# A two-helix minibinder against a Caldicellulosiruptor regulatory domain protein

The target is a regulatory domain protein from Caldicellulosiruptor.

Target sequence: MKKIELLKQDMDKVIKEIFMIAIDILGGPKKLVEYKRLTWLASLMEAIFVIYLHNEENKSADEIAEFLGISSQTAKTILQSKPEYAQMKLENSESSEKTHIAGGIAKIAYKKWKEENEKGSMAV

Starting binder: SDEPEEAYKRMLAAFSKALKKLFGGFQKALDKAESDEEKEKAAKKFLEDIPDELLRLFKEYRKQ

Every structure and outcome here is a computed prediction, with no binding measurement behind it.

## Helix 2 around target Phe19 and Pro29

The first design is L19M/E40H/A43E/I50M. In the starting binder, Leu19 rests on target Leu38, Ile50 lies against target Phe19 and Leu41, Ala43 grazes target Pro29, and Glu40 has no steady partner. The set is predicted to be tolerated, without net change, so the start remains the parent sequence. Met19 keeps its partner, Glu43 settles on Pro29, and Met50 trades Leu41 for target Ile23 and Leu32. Contacts gained and lost elsewhere may simply balance.

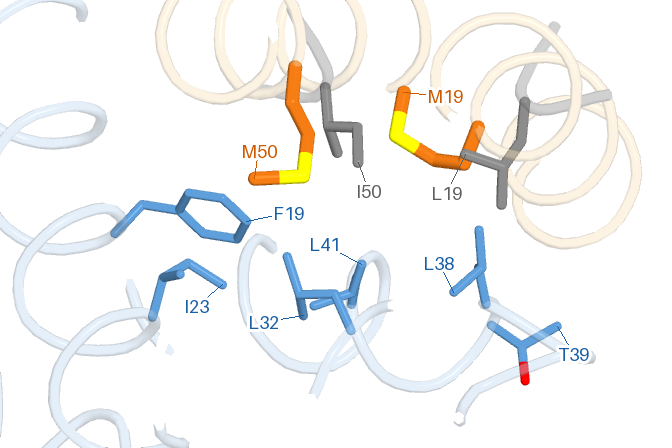
I50M and L19M near target Phe19, Ile23, Leu32 and Leu38, with old side chains gray, new ones orange and target residues blue. Dashes in these pictures mark polar contacts in a single prediction; the description keeps to bonds found in a majority of the models.

K44R/L47F changes Lys44, which has no steady contact, and Leu47, which sits on target Pro29. This is expected to help, and it becomes the parent sequence. Arg44 stays unengaged, while Phe47 spreads across target Ile23, Pro29, Leu32 and Leu38. The ring probably fills this hydrophobic patch better than leucine, though the replacements are not tested separately.

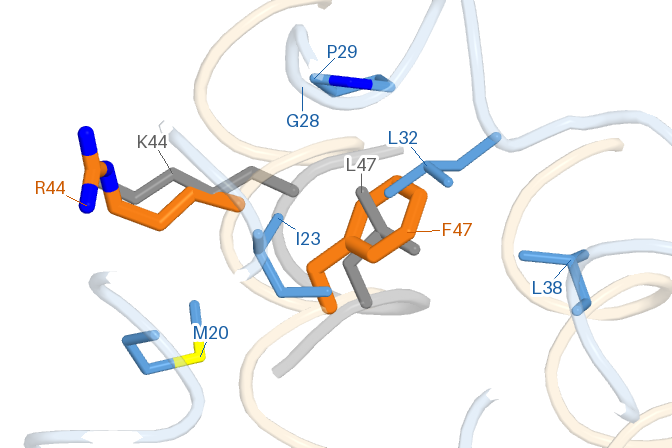
L47F and K44R beside target Ile23, Pro29, Leu32 and Leu38.

D52N/L55N/F58I/R62H alters the far end of helix 2. Asp52 forms a salt bridge with target Lys16, Leu55 and Phe58 share target Met45 and Phe49, and Arg62 lies on target Phe67 and Leu68. The result is a large predicted loss, with no reliable binding mode. Removing a charge pair while putting a polar amide into a greasy site could explain it.

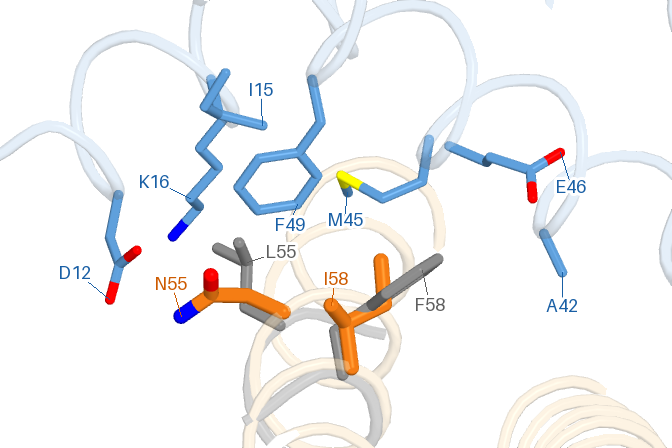
L55N and F58I, overlaid on the parent's pose, near target Ile15, Met45, Glu46 and Phe49.

In F15L/P51Q, the binder gives up Phe15, which contacts target Thr39 and Ala42, and Pro51, which sits against target Lys16 and Phe19. The pair is predicted to be severely damaging. The binder cannot be placed with confidence; leucine may cover too little surface, or glutamine may be too long for its site.

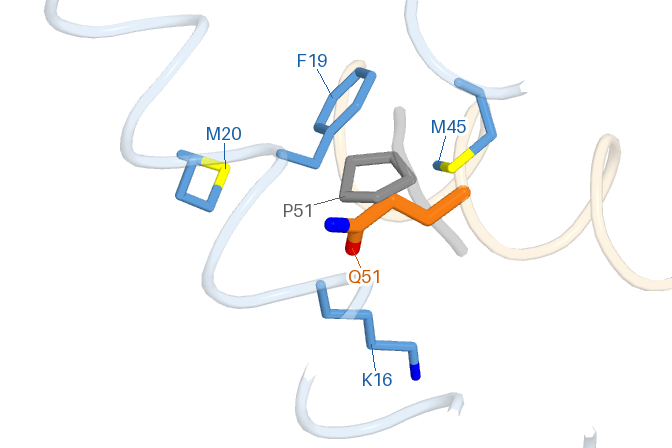
P51Q with target Lys16, Phe19, Met20 and Met45.

F23T/P51D replaces the same proline, along with Phe23, which only brushes target Val33 and Leu38. It is expected to hurt badly, and the placement is again uncertain. Aspartate might seem a partner for target Lys16, but burying its charge against target Phe19 would be costly. Threonine, a poor helix former, may contribute too.

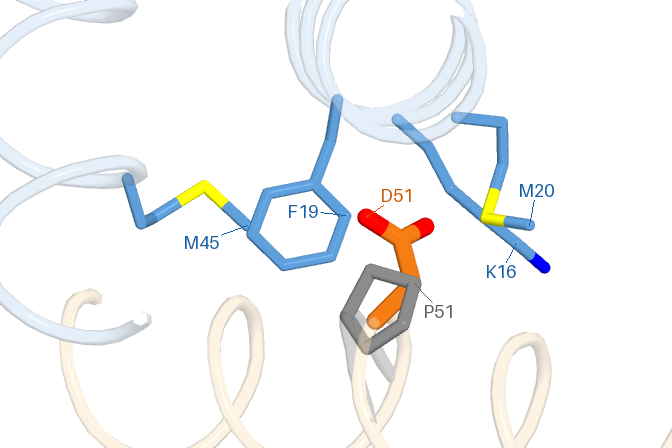
P51D, superposed on the parent's pose, among target Lys16, Phe19, Met20 and Met45.

## Helix 1 and the flanking contacts

Next comes L19V/F46V/E48D. Binder Leu19 touches target Leu38 and Thr39, binder Phe46 also meets Leu38, and Glu48 leans on target Met20. A predicted loss follows, without a trustworthy pose. All the new side chains are shorter and less favorable in a helix, so both reach and fold may suffer.

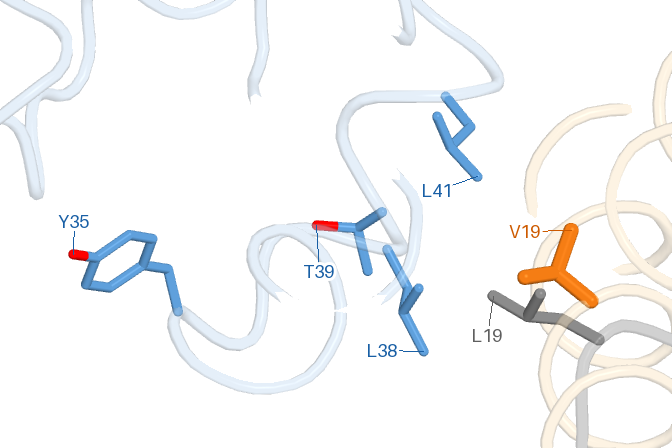
L19V near target Tyr35, Leu38, Thr39 and Leu41.

L12A/L19K/K59N/R62E touches both helices. Leu12 barely reaches target Ala42, Leu19 lies on target Leu38 and Thr39, Lys59 pairs with target Asp12, and Arg62 covers target Phe67 and Leu68. The combination is predicted to be very damaging, and no convincing complex emerges. Asparagine cannot keep the salt bridge, and glutamate reverses the charge at 62, but the blame cannot be apportioned.

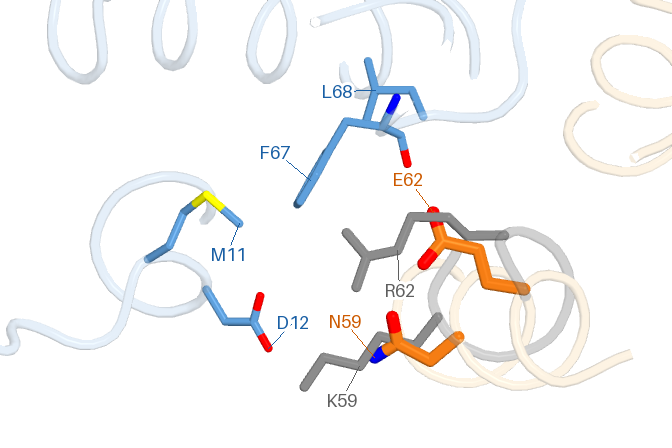
R62E and K59N, laid onto the parent's pose, beside target Asp12, Phe67 and Leu68.

Y8S/F47L removes Tyr8, which lies against target Glu46, and Phe47, on the patch around target Pro29. This is expected to hurt. The binder shifts, Ser8 makes only glancing contacts, and Leu47 keeps target Ile23 and Pro29 but loses Leu32 and Leu38. That fits a need for bulk at 47, although the missing tyrosine may also matter.

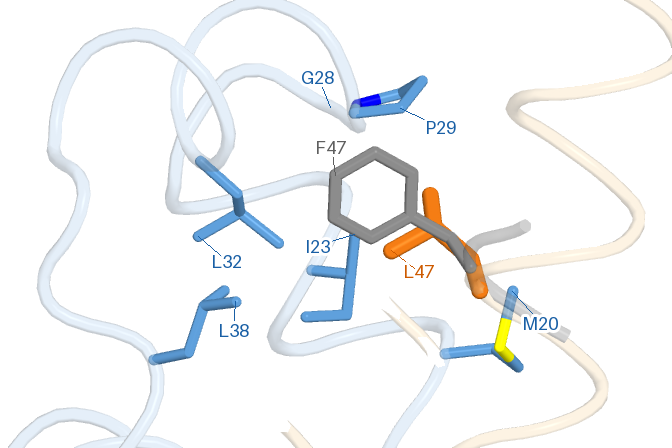
F47L facing target Ile23, Pro29, Leu32 and Leu38.

In F23R/D31K/K41A/K63Q, only binder Phe23 starts with a persistent contact, a faint one with target Val33 and Leu38. The design brings a large predicted gain and takes over as the parent sequence. Arg23 hydrogen-bonds to the backbone of target Tyr35, and binder Ala43 and Phe46 now meet Val33. A long donor plausibly suits this exposed backbone better than a ring does. The other replacements stay off the target but could act through the fold or overall charge.

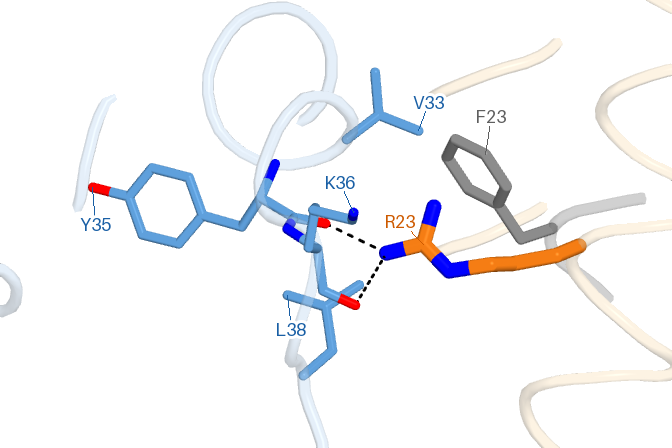
F23R next to target Val33, Tyr35, Lys36 and Leu38.

R23H/R62M exchanges two binder arginines: Arg23, bonded to the backbone of target Tyr35, and Arg62, which bonds to the backbone of target Phe67 and lies against that residue and Leu68. The exchange is predicted to be damaging. His23 has no lasting contact, and Met62 only skims target Leu68, Gly69 and Ile70. Both backbone hydrogen bonds vanish, probably because histidine is too short and methionine has no side-chain donor.

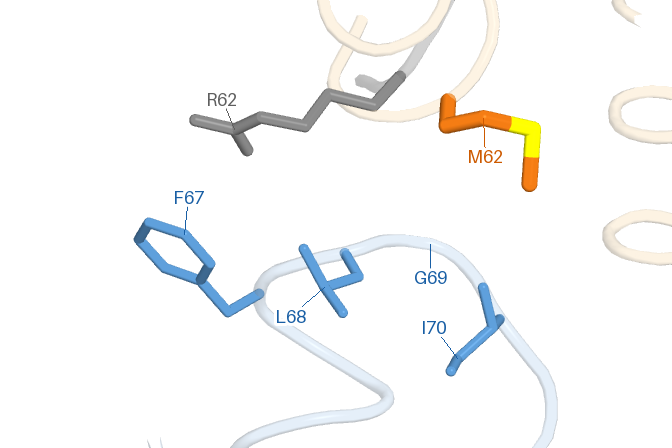
R62M alongside target Phe67, Leu68, Gly69 and Ile70.

L19E/F26Y/P51A changes Leu19, on target Leu38 and Thr39, Phe26, on target Val33, and Pro51, on target Lys16 and Phe19. It is predicted to be advantageous and is carried forward as the parent sequence. Glu19 hardly touches Leu38, Tyr26 keeps Val33, and Ala51 keeps Phe19. Nearby, binder Phe47 gains target Met20 and Glu48 gains Lys16, though some other contacts lapse. The contacts alone do not explain the gain; alanine may restore regular helical hydrogen bonding while staying small.

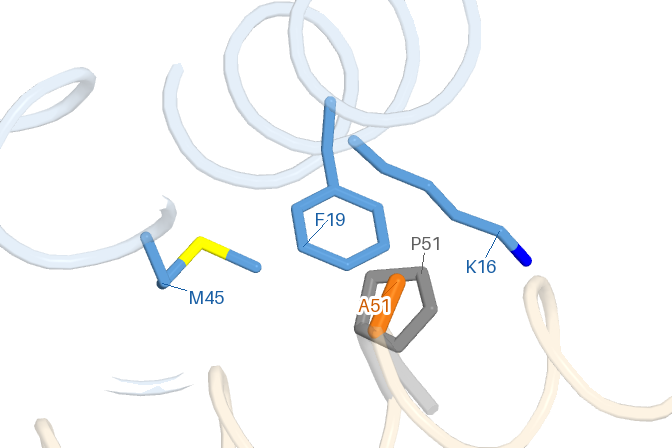
P51A against target Lys16, Phe19 and Met45.

## The surface around target Met45 and Glu46

A43G/I50V/F58Y/R62F runs along helix 2. Ala43 contacts target Pro29 and Lys30, Ile50 now just grazes target Phe19 and Leu41, Phe58 sits on target Met45, Glu46 and Phe49, and Arg62 on target Phe67 and Leu68. The outcome is a predicted loss. Val50 and Tyr58 keep the same partners, but Gly43 nearly loses touch and Phe62 slides from Phe67 toward target Gly69. Glycine may also loosen the helix.

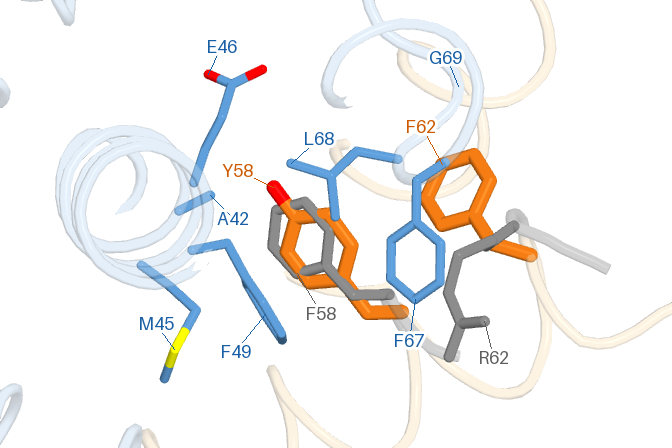
F58Y and R62F with target Met45, Glu46, Phe49, Phe67, Leu68 and Gly69.

Y8W/L12Q/K28R stays on helix 1, where Tyr8 meets target Glu46, Leu12 brushes target Ala42, and Lys28 has no regular partner. These replacements are predicted to be tolerated, with no clear benefit, and the parent sequence stands. Trp8 extends to target Ala42 and Ser43, Gln12 touches only lightly, and Arg28 stays free. This edge seems to accept a larger ring without rewarding it.

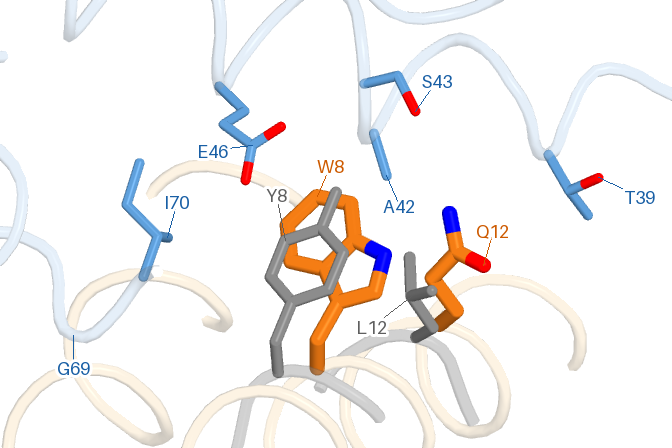
Y8W and L12Q near target Thr39, Ala42, Ser43 and Glu46.

Now take P4Y/R44L/A51I/F58W. Pro4 skims target Gly69, and Arg44 by now forms a salt bridge with target Asp24 while lying on target Pro29. Ala51 faces target Phe19, and Phe58 target Met45, Glu46 and Phe49. The design is expected to hurt greatly. Tyr4 settles on Gly69, Ile51 adds target Lys16 and Met20, and Trp58 keeps its partners, but Leu44 loses the salt bridge. That lost pairing, or crowding at 51 and 58, may outweigh the added surface.

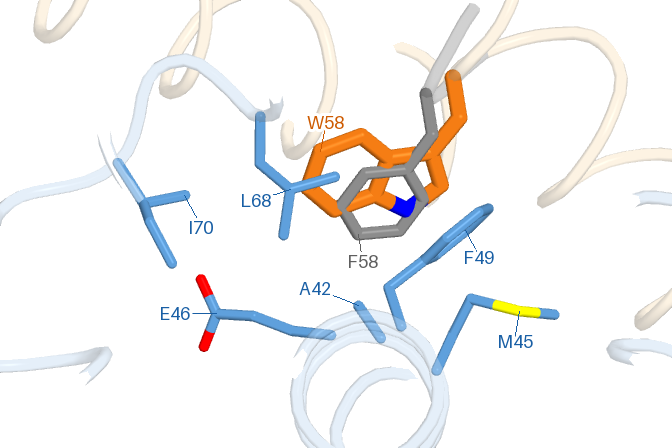
F58W among target Ala42, Met45, Glu46, Phe49 and Leu68.

## The middle of helix 2 and its neighbors

Y8H/A43E/F47T replaces Tyr8, on target Glu46, Ala43, on target Pro29 and Lys30, and Phe47, which spans target Met20, Ile23, Pro29, Leu32, Val33, Leu38 and Leu41. It is predicted to be damaging. His8 hydrogen-bonds to Glu46 and Glu43 adds Val33, but Thr47 falls short of Val33, Leu38 and Leu41. Binder Arg44 also loses its salt bridge. An underfilled patch at 47 is the likeliest cause, as with leucine earlier.

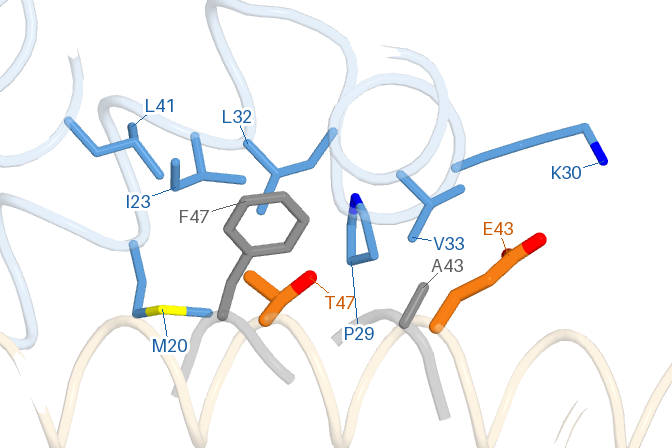
F47T and A43E by target Ile23, Pro29, Lys30, Leu32, Val33 and Leu41.

With L12F/A51H/L54R/L55I, Leu12 starts out grazing target Ala42, and Ala51 sits on target Phe19. Leu54 contacts target Phe19, Leu41, Ala42 and Met45, and Leu55 target Asp12, Ile15, Met45 and Phe49. Together the replacements give a predicted loss. Phe12 adds nothing and His51 reaches farther, while Arg54 keeps only Met45 and Ile55 loses Ile15 and Met45. A charge probably fits poorly in the nonpolar site at 54, and binder Phe58 also lets go of target Met45 and Glu46.

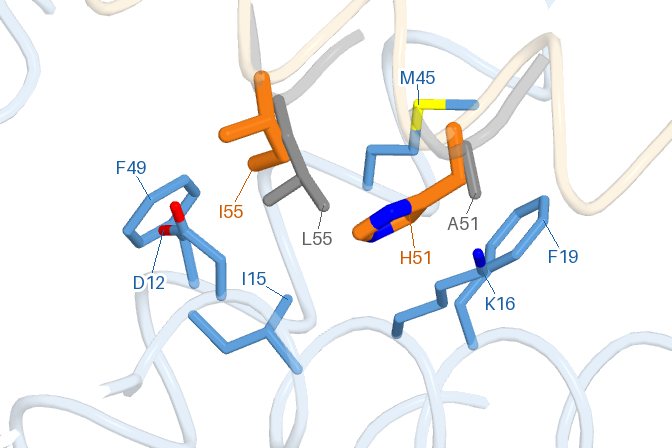
A51H and L55I near target Asp12, Ile15, Lys16, Phe19, Met45 and Phe49.

E19Y/R23V/A43F/R62F brings in more hydrophobic side chains. Glu19 barely meets target Leu38, Arg23 now bonds to the backbone of target Val33, Ala43 lies on target Pro29 and Lys30, and Arg62 on target Phe67 and Leu68. This is expected to hurt. Tyr19 rests on Leu38 and Phe43 reaches Val33, yet Val23 disengages and Phe62 leaves Phe67. The extra packing apparently cannot make up for the arginines.

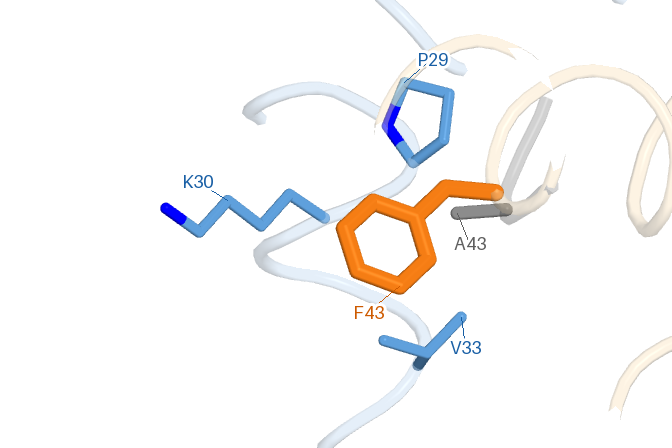
A43F beside target Pro29, Lys30 and Val33.

## What the target wants

The best design is the one produced by L19E/F26Y/P51A, which also inherits K44R/L47F and F23R/D31K/K41A/K63Q. It represents a large predicted gain over the start, with a confidently modelled interface.

Final binder: SDEPEEAYKRMLAAFSKAEKKLRGGYQKALKKAESDEEKEAAARKFFEDIADELLRLFKEYRQQ

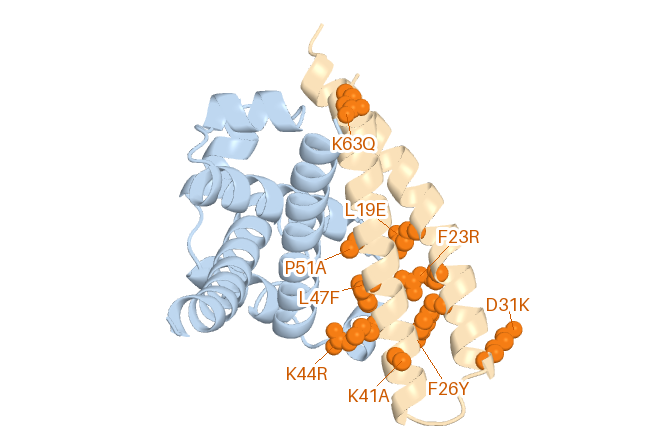
The whole final complex, with the target pale blue, the binder pale orange and side chains that differ from the start as orange spheres.

The predictions favor a hydrophobic stripe along helix 2. Binder position 47 wants a large ring for the patch around target Ile23, Pro29 and Leu32, with binder Phe46 beside it on target Val33 and Leu38. Binder Leu54, Leu55 and Phe58 cover the surface around target Met45 and Phe49. Position 51 does best with a small alanine against target Phe19. Helix 1 contributes aromatic contacts at 8, 15 and 26.

Around that stripe, the predictions favor long or charged side chains: binder Arg23 reaching the target backbone near Val33 and Tyr35, and Arg62 against target Phe67 and Leu68. Binder Arg44, Asp52 and Lys59 pair with target Asp24, Lys16 and Asp12, respectively.

They argue against shrinking 47, putting bulky or polar residues at 51, introducing polar groups at 54 or 55, and trading the arginines for hydrophobic residues. Since every design combines replacements, these preferences are inferred from patterns, and none rests on an isolated change.